# Fitting an antibody to the WH1 domain of Las17

A protein surface rich in charge poses a chemical problem. Its acidic and basic groups are well solvated, so a binder that covers them must compensate for the water it displaces, while also fitting the nonpolar side chains scattered among them. Our site, on the WH1 domain of the proline-rich protein Las17 from Saccharomyces cerevisiae, is such a surface, with many carboxylates lying beside aromatic rings on its loops and strands.

Target sequence: LPKASNKIIDVTVARLYIAYPDKNEWQYTGLSGALALVDDLVGNTFFLKLVDINGHRGVIWDQELYVNFEYYQDRTFFHTFEMEECFAGLLFVDINEASHFLKRVQKRERYA

Starting antibody Fv, heavy and light variable domains: VH: QVQLVQSGAEVKKPGASVKVSCKASGYTFTDYLMHWVRQAPGQGLEWMGRIDPKYGTTKYAPRLQDRVTMTRDTSTSTVYMELSSLRSEDTAVYYCARLKTGGFDYWGQGTTVTVSS VL: DVVMTQSPLSLPVTLGQPASISCKSSQSLLDQIGKNRLNWFQQRPGQSPRRLIYEASKRASGVPDRFSGSGSGTDFTLKISRVEAEDVGVYYCMQTRLLLPTFGQGTRLEIK

Residues are numbered sequentially along each chain, not by an antibody convention. All structures and effects here come from comparing computed models, not from measurement. Each trial is judged against the baseline, the best design up to that point.

## 1. Light p.Thr96Ser

The binder with light p.Thr96Ser is predicted to bind less avidly than the baseline, here the starting design. In CDR-L3, Thr96 rests against target Tyr20. Serine keeps the hydroxyl but lacks the methyl group, which may matter for that fit, although the variant gives no reliable pose to inspect. Threonine stays.

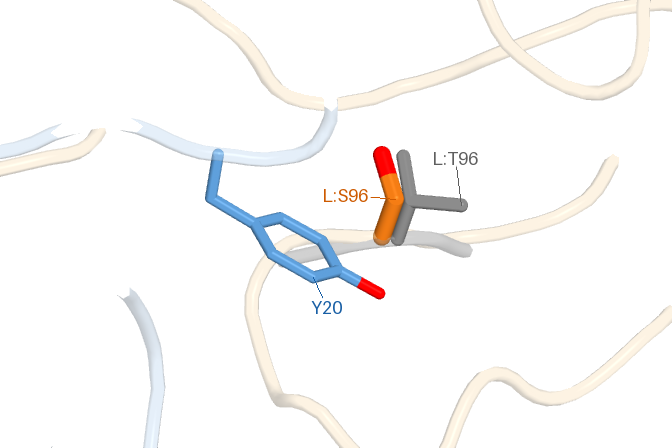
Light p.Thr96Ser beside target Tyr20, with the old side chain in gray, the new one in orange and the target in blue. Throughout, dashed lines are the polar contacts of just the one model drawn; some don't hold up in repeat predictions, and the text doesn't count them.

## 2. Heavy p.Lys54Tyr + p.Thr101Lys

For predicted binding, heavy p.Lys54Tyr + p.Thr101Lys is beneficial. In CDR-H2, Lys54 forms a salt bridge with target Asp74, whereas tyrosine only grazes target Lys23. In CDR-H3, a hydrogen bond from Thr101 to target Glu25 gives way to a backbone hydrogen bond between Lys101 and target Asp22.

Target Asp22 also gains contacts with heavy Leu99 and Gly102 while losing heavy Tyr32, and heavy Tyr55 bonds to target Thr80. A better seating of CDR-H3 on this acidic loop may explain the gain, but neither change can be credited alone. Both enter the baseline.

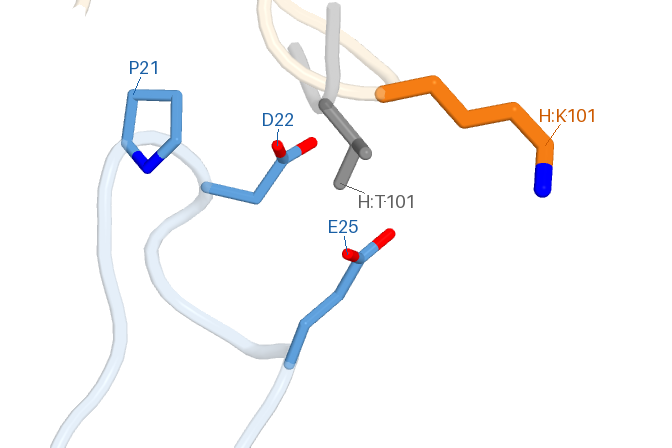
Heavy p.Thr101Lys with target Pro21, Asp22 and Glu25.

## 3. Light p.Thr96Ser

When light p.Thr96Ser is made on the new baseline, predicted affinity is lost. Here Thr96 has a backbone hydrogen bond to target Tyr20 and leans on target Pro21. Serine preserves the bond but not the packing, again suggesting a role for the methyl group. The heavy Leu99 and Gly102 contacts with target Asp22 also disappear, and threonine is kept.

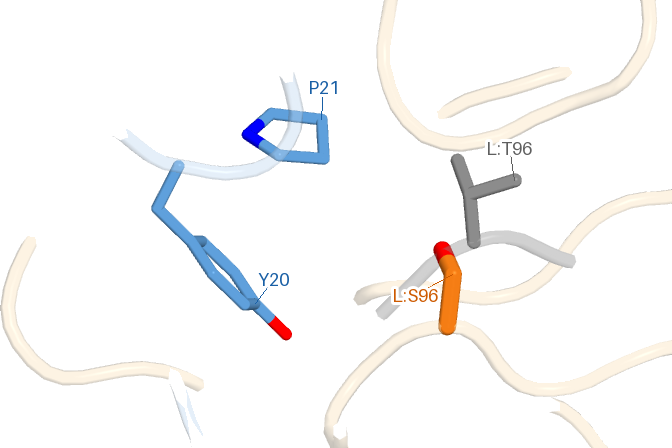
Light p.Thr96Ser with target Tyr20 and Pro21.

## 4. Light p.Leu98Asn

With light p.Leu98Asn, modelled target engagement is comparable to the baseline. This CDR-L3 position stops packing against target Glu85 but retains its backbone hydrogen bond to target Tyr20. The leucine contact may be dispensable, or offset by new ones such as a salt bridge from light Lys35 to target Glu25. The baseline stands.

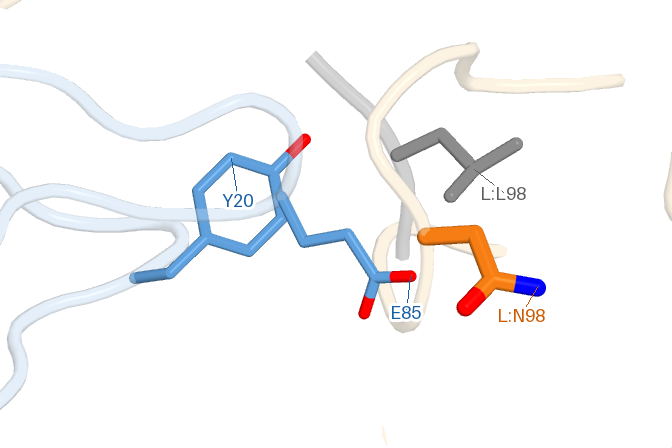
Light p.Leu98Asn with target Tyr20 and Glu85.

## 5. Light p.Asp31Ser

The binder with light p.Asp31Ser is expected to bind less avidly than the baseline. Neither residue at this CDR-L1 position holds a consistent contact with the target, and contacts elsewhere are both gained and lost, so they offer no clear explanation. Aspartate stays.

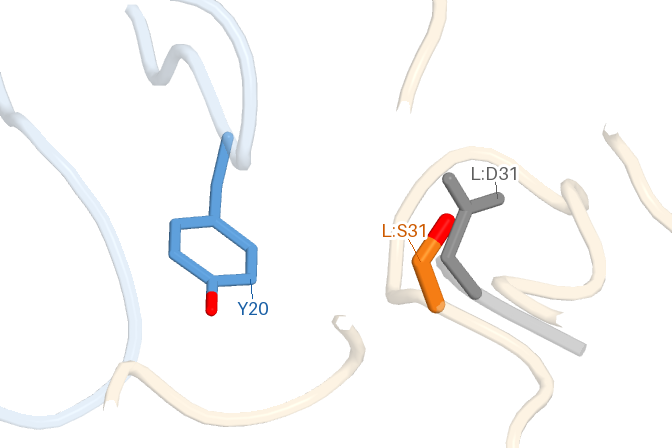
Light p.Asp31Ser with target Tyr20.

## 6. Heavy p.Arg50Ile

For predicted binding, heavy p.Arg50Ile is strongly detrimental. Arg50, in CDR-H2, forms a salt bridge with Glu82 on a target strand. Isoleucine has neither the charge nor the reach to replace it, and the variant cannot be placed on the target with confidence. The change is dropped.

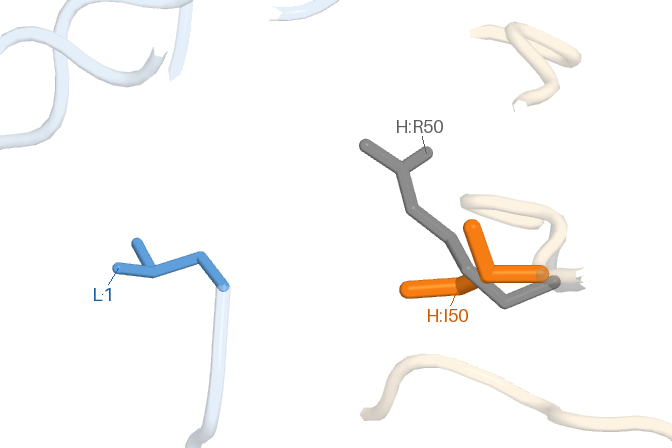
Heavy p.Arg50Ile with target Leu1, the old binder superimposed on the new pose.

## 7. Heavy p.Arg50Tyr

As a result of heavy p.Arg50Tyr, much predicted affinity is lost. Tyrosine is long and can donate a hydrogen bond, yet it too yields no dependable pose. Together with isoleucine, it suggests that target Glu82 needs a positive partner and that bulk is no substitute. Arginine stays.

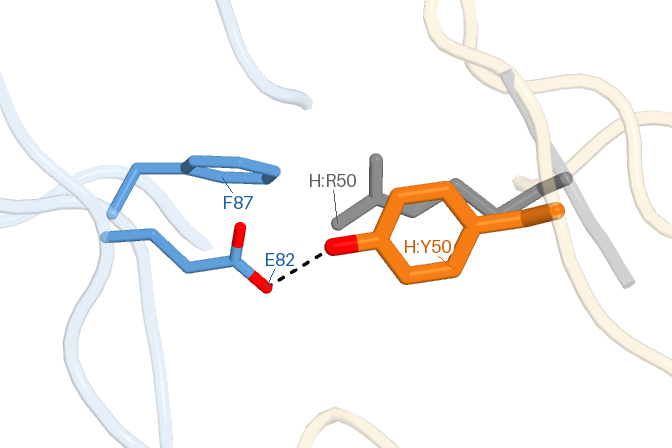
Heavy p.Arg50Tyr with target Glu82 and Phe87.

## 8. Light p.Arg97Leu

Light p.Arg97Leu leaves computed engagement about level with the baseline. Either residue at this CDR-L3 position makes a backbone hydrogen bond to target Tyr20. Such a bond does not require a charged side chain, which may explain the tolerance. The change is not carried forward.

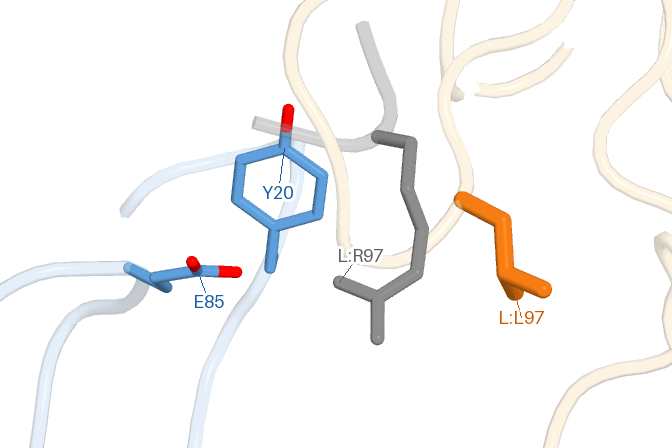
Light p.Arg97Leu with target Tyr20 and Glu85.

## 9. Heavy p.Lys100Leu

The binder with heavy p.Lys100Leu is predicted to bind more avidly than the baseline. Both residues only brush target Asp22 from CDR-H3, so direct contact does not explain the gain. The effect may be indirect: among other shifts, heavy Thr57 gains a hydrogen bond to target Glu82 as heavy Tyr55 loses its bond to target Thr80. That exchange also occurs in neutral trials, however. Heavy Leu100 joins the baseline.

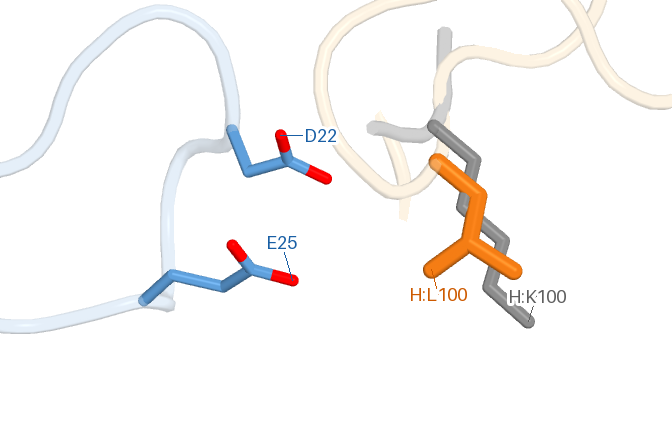
Heavy p.Lys100Leu with target Asp22 and Glu25.

## 10. Light p.Arg97Phe

For modelled binding, light p.Arg97Phe is highly detrimental. In this baseline Arg97 has only marginal contact with target Tyr20, as does phenylalanine, and the contacts do not account for the loss. Since leucine is tolerated on the earlier baseline, the rigid ring is a likelier cause than the missing charge. Arginine is retained.

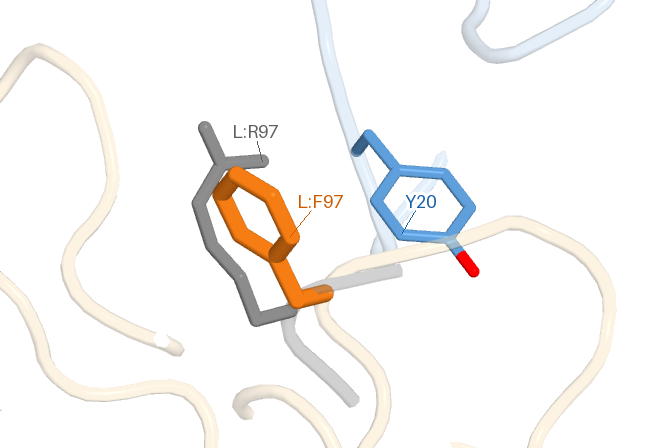
Light p.Arg97Phe with target Tyr20.

## 11. Heavy p.Leu33Tyr

Heavy p.Leu33Tyr costs a great deal of predicted affinity. Leu33, in CDR-H1, nestles against target Lys23 and Phe87, whose methylene chain and ring can both offer nonpolar surface. Tyrosine may be too large or too polar for that space, though there is no trustworthy pose to show it. Leucine stays.

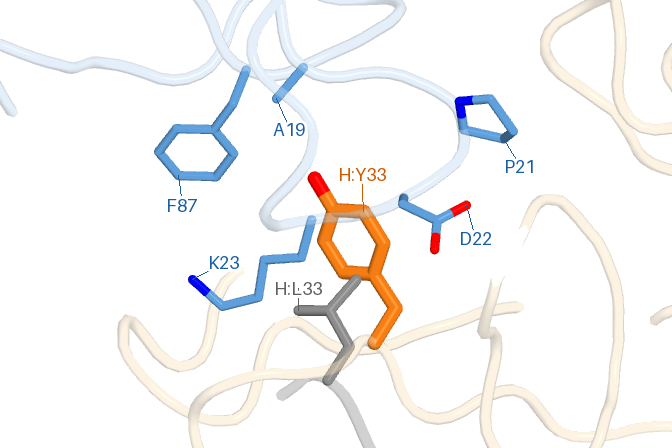
Heavy p.Leu33Tyr with target Ala19, Pro21, Asp22, Lys23 and Phe87.

## 12. Light p.Ile33Gln

With light p.Ile33Gln, predicted engagement is greatly reduced relative to the baseline. Ile33, in CDR-L1, lies against target Gln27, while the glutamine variant has no well-defined placement. The position seems to need nonpolar packing even though its partner is a polar residue. The baseline is unchanged.

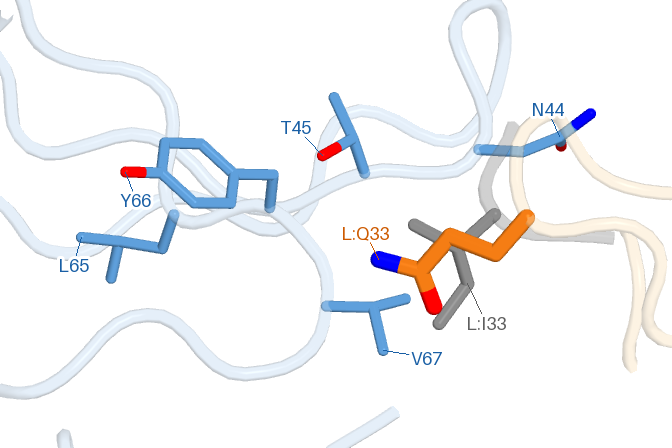
Light p.Ile33Gln with target Asn44, Thr45, Leu65, Tyr66 and Val67, the old binder superimposed on the new pose.

## 13. Heavy p.Leu33Gln

The binder with heavy p.Leu33Gln is expected to bind far less avidly than the baseline. Glutamine is close to leucine in size, but its amide is costly to bury against target Lys23 and Phe87, and the pose is again uncertain. Read alongside tyrosine, this points to a need for a compact hydrophobic side chain. Leucine is kept.

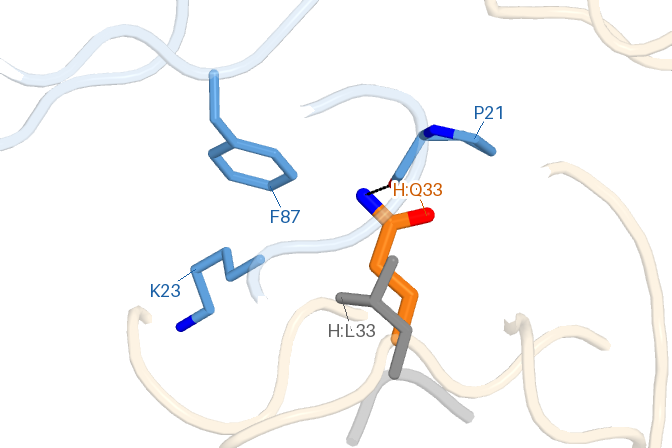
Heavy p.Leu33Gln with target Pro21, Lys23 and Phe87.

## 14. Heavy p.Arg50His + light p.Leu98Val

For predicted binding, heavy p.Arg50His + light p.Leu98Val is severely detrimental. In the baseline, heavy Arg50 pairs with target Glu82 and light Leu98 has a backbone bond to target Tyr20. The variant has no reliable pose. Histidine is shorter than arginine and mostly uncharged at neutral pH, so a lost salt bridge would fit the earlier trials, but valine may also contribute. Neither change is kept.

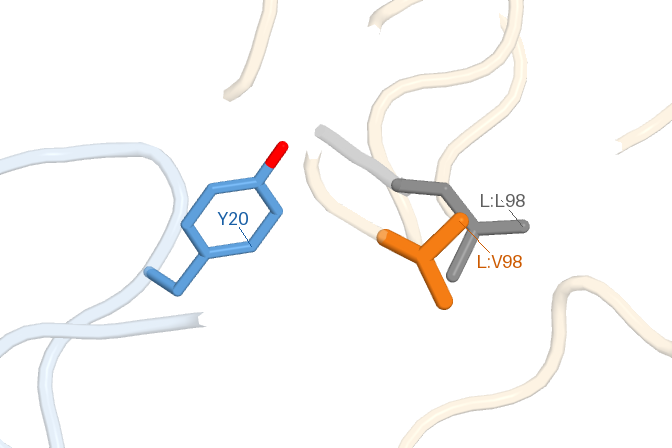
Light p.Leu98Val with target Tyr20.

## 15. Heavy p.Asp52Glu + light p.Leu98Ile

As a result of heavy p.Asp52Glu + light p.Leu98Ile, computed affinity falls. In CDR-H2, glutamate preserves the salt bridge of Asp52 to target Lys23, reaches target Phe87 and avoids a close approach to the like charge of target Glu82. Light Ile98 keeps the backbone bond to target Tyr20. These contacts look favorable and leave the loss unexplained, with neither change isolated. The baseline stands.

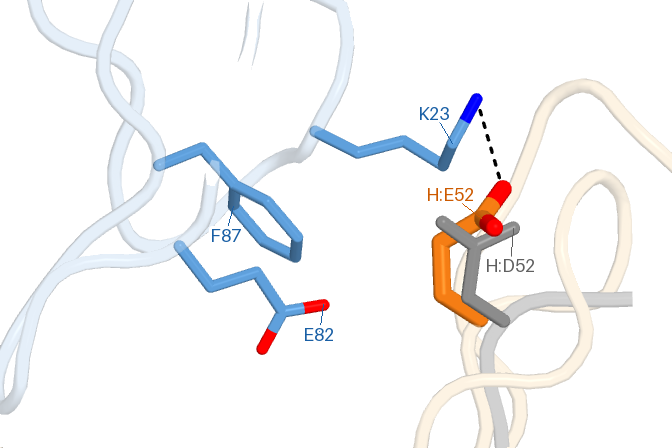
Heavy p.Asp52Glu with target Lys23, Glu82 and Phe87.

## 16. Heavy p.Asp31Asn

With heavy p.Asp31Asn, predicted engagement is comparable to the baseline. Both residues skim target Lys23 and Asn24 from CDR-H1. Asparagine keeps the shape while removing the charge, so that charge appears to add little despite the nearby lysine. Aspartate remains.

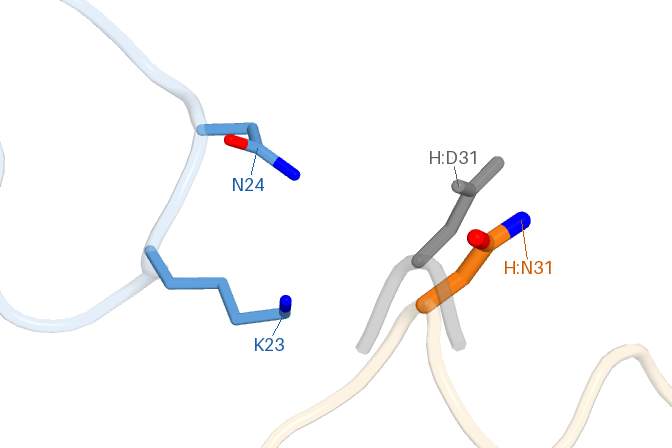
Heavy p.Asp31Asn with target Lys23 and Asn24.

## 17. Heavy p.Asp31Tyr

The binder with heavy p.Asp31Tyr is predicted to bind far less avidly than the baseline. Tyrosine makes the same faint contact with target Lys23 and Asn24, so no direct cause is visible. Given the tolerance for asparagine, we may infer that a small polar residue suits this loop better than a large ring. The change is dropped.

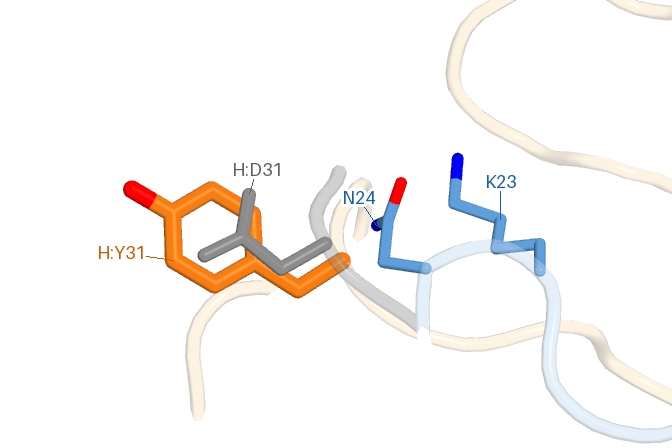
Heavy p.Asp31Tyr with target Lys23 and Asn24.

## 18. Light p.Ile33Phe

For modelled binding, light p.Ile33Phe is beneficial. Where isoleucine meets only target Gln27, phenylalanine keeps that contact and extends to target Ile18 and Tyr28. Its broad ring probably covers more nonpolar surface, a reading consistent with the large loss for glutamine here. Light Phe33 enters the baseline.

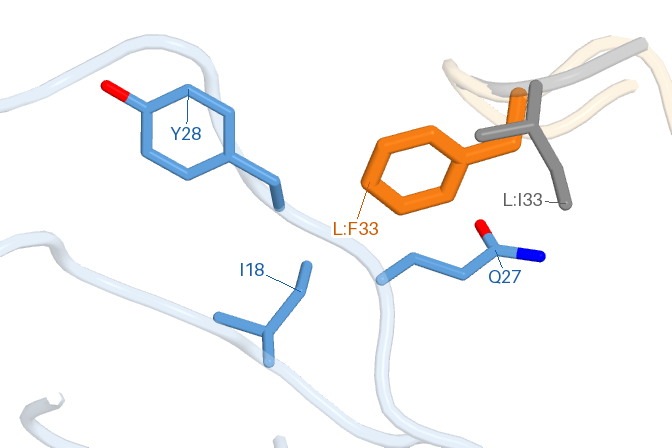
Light p.Ile33Phe with target Ile18, Gln27 and Tyr28.

## 19. Heavy p.Asp52Leu + light p.Arg37Val

As a result of heavy p.Asp52Leu + light p.Arg37Val, predicted affinity drops sharply. Heavy Asp52 forms a salt bridge with target Lys23, while light Arg37, in CDR-L1, bonds to the backbone of target Tyr20 and lies against target Pro21. Aliphatic side chains can supply neither polar interaction, and no credible pose emerges. Either change could be responsible, and neither is kept.

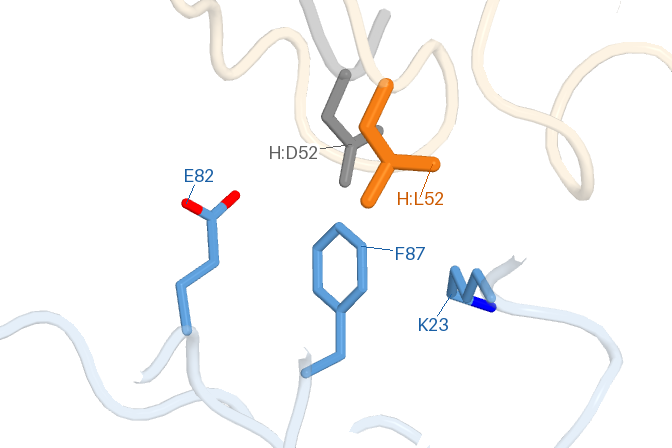
Heavy p.Asp52Leu with target Lys23, Glu82 and Phe87.

## What this target wants from a binder

The best design carries heavy p.Lys54Tyr + p.Lys100Leu + p.Thr101Lys and light p.Ile33Phe. Its predicted binding is far better than that of the start, and its interface is modelled with moderate confidence.

Final sequence: VH: QVQLVQSGAEVKKPGASVKVSCKASGYTFTDYLMHWVRQAPGQGLEWMGRIDPYYGTTKYAPRLQDRVTMTRDTSTSTVYMELSSLRSEDTAVYYCARLLKGGFDYWGQGTTVTVSS VL: DVVMTQSPLSLPVTLGQPASISCKSSQSLLDQFGKNRLNWFQQRPGQSPRRLIYEASKRASGVPDRFSGSGSGTDFTLKISRVEAEDVGVYYCMQTRLLLPTFGQGTRLEIK

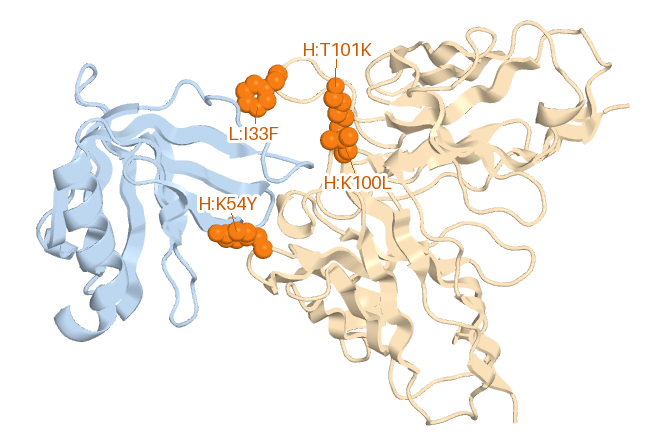
The whole final complex, with the target in pale blue, the binder in pale orange and side chains that differ from the start as orange spheres.

The predictions favor charge at particular places. The clearest case is arginine at heavy 50, opposite target Glu82. Heavy Asp52 against target Lys23 and light Arg37 against the backbone of target Tyr20 also look worth keeping, though the evidence comes only from paired changes. Backbone hydrogen bonds tie CDR-H3 to target Asp22 and CDR-L3 to target Tyr20.

For packing, they favor a compact hydrophobic leucine at heavy 33 against target Lys23 and Phe87, an aromatic ring at light 33 across target Ile18, Gln27 and Tyr28, and threonine at light 96 beside target Pro21. They also prefer heavy Tyr54 and Lys101 as a pair, along with heavy Leu100 and light Asp31, whose value direct contacts do not explain.

They disfavor replacing heavy Arg50, putting a polar side chain at position 33 of either chain, and trimming light Thr96 to serine. At heavy 31 and light 97, the charge appears expendable, but the aromatic replacements tried are best avoided, however little these positions seem to touch the target.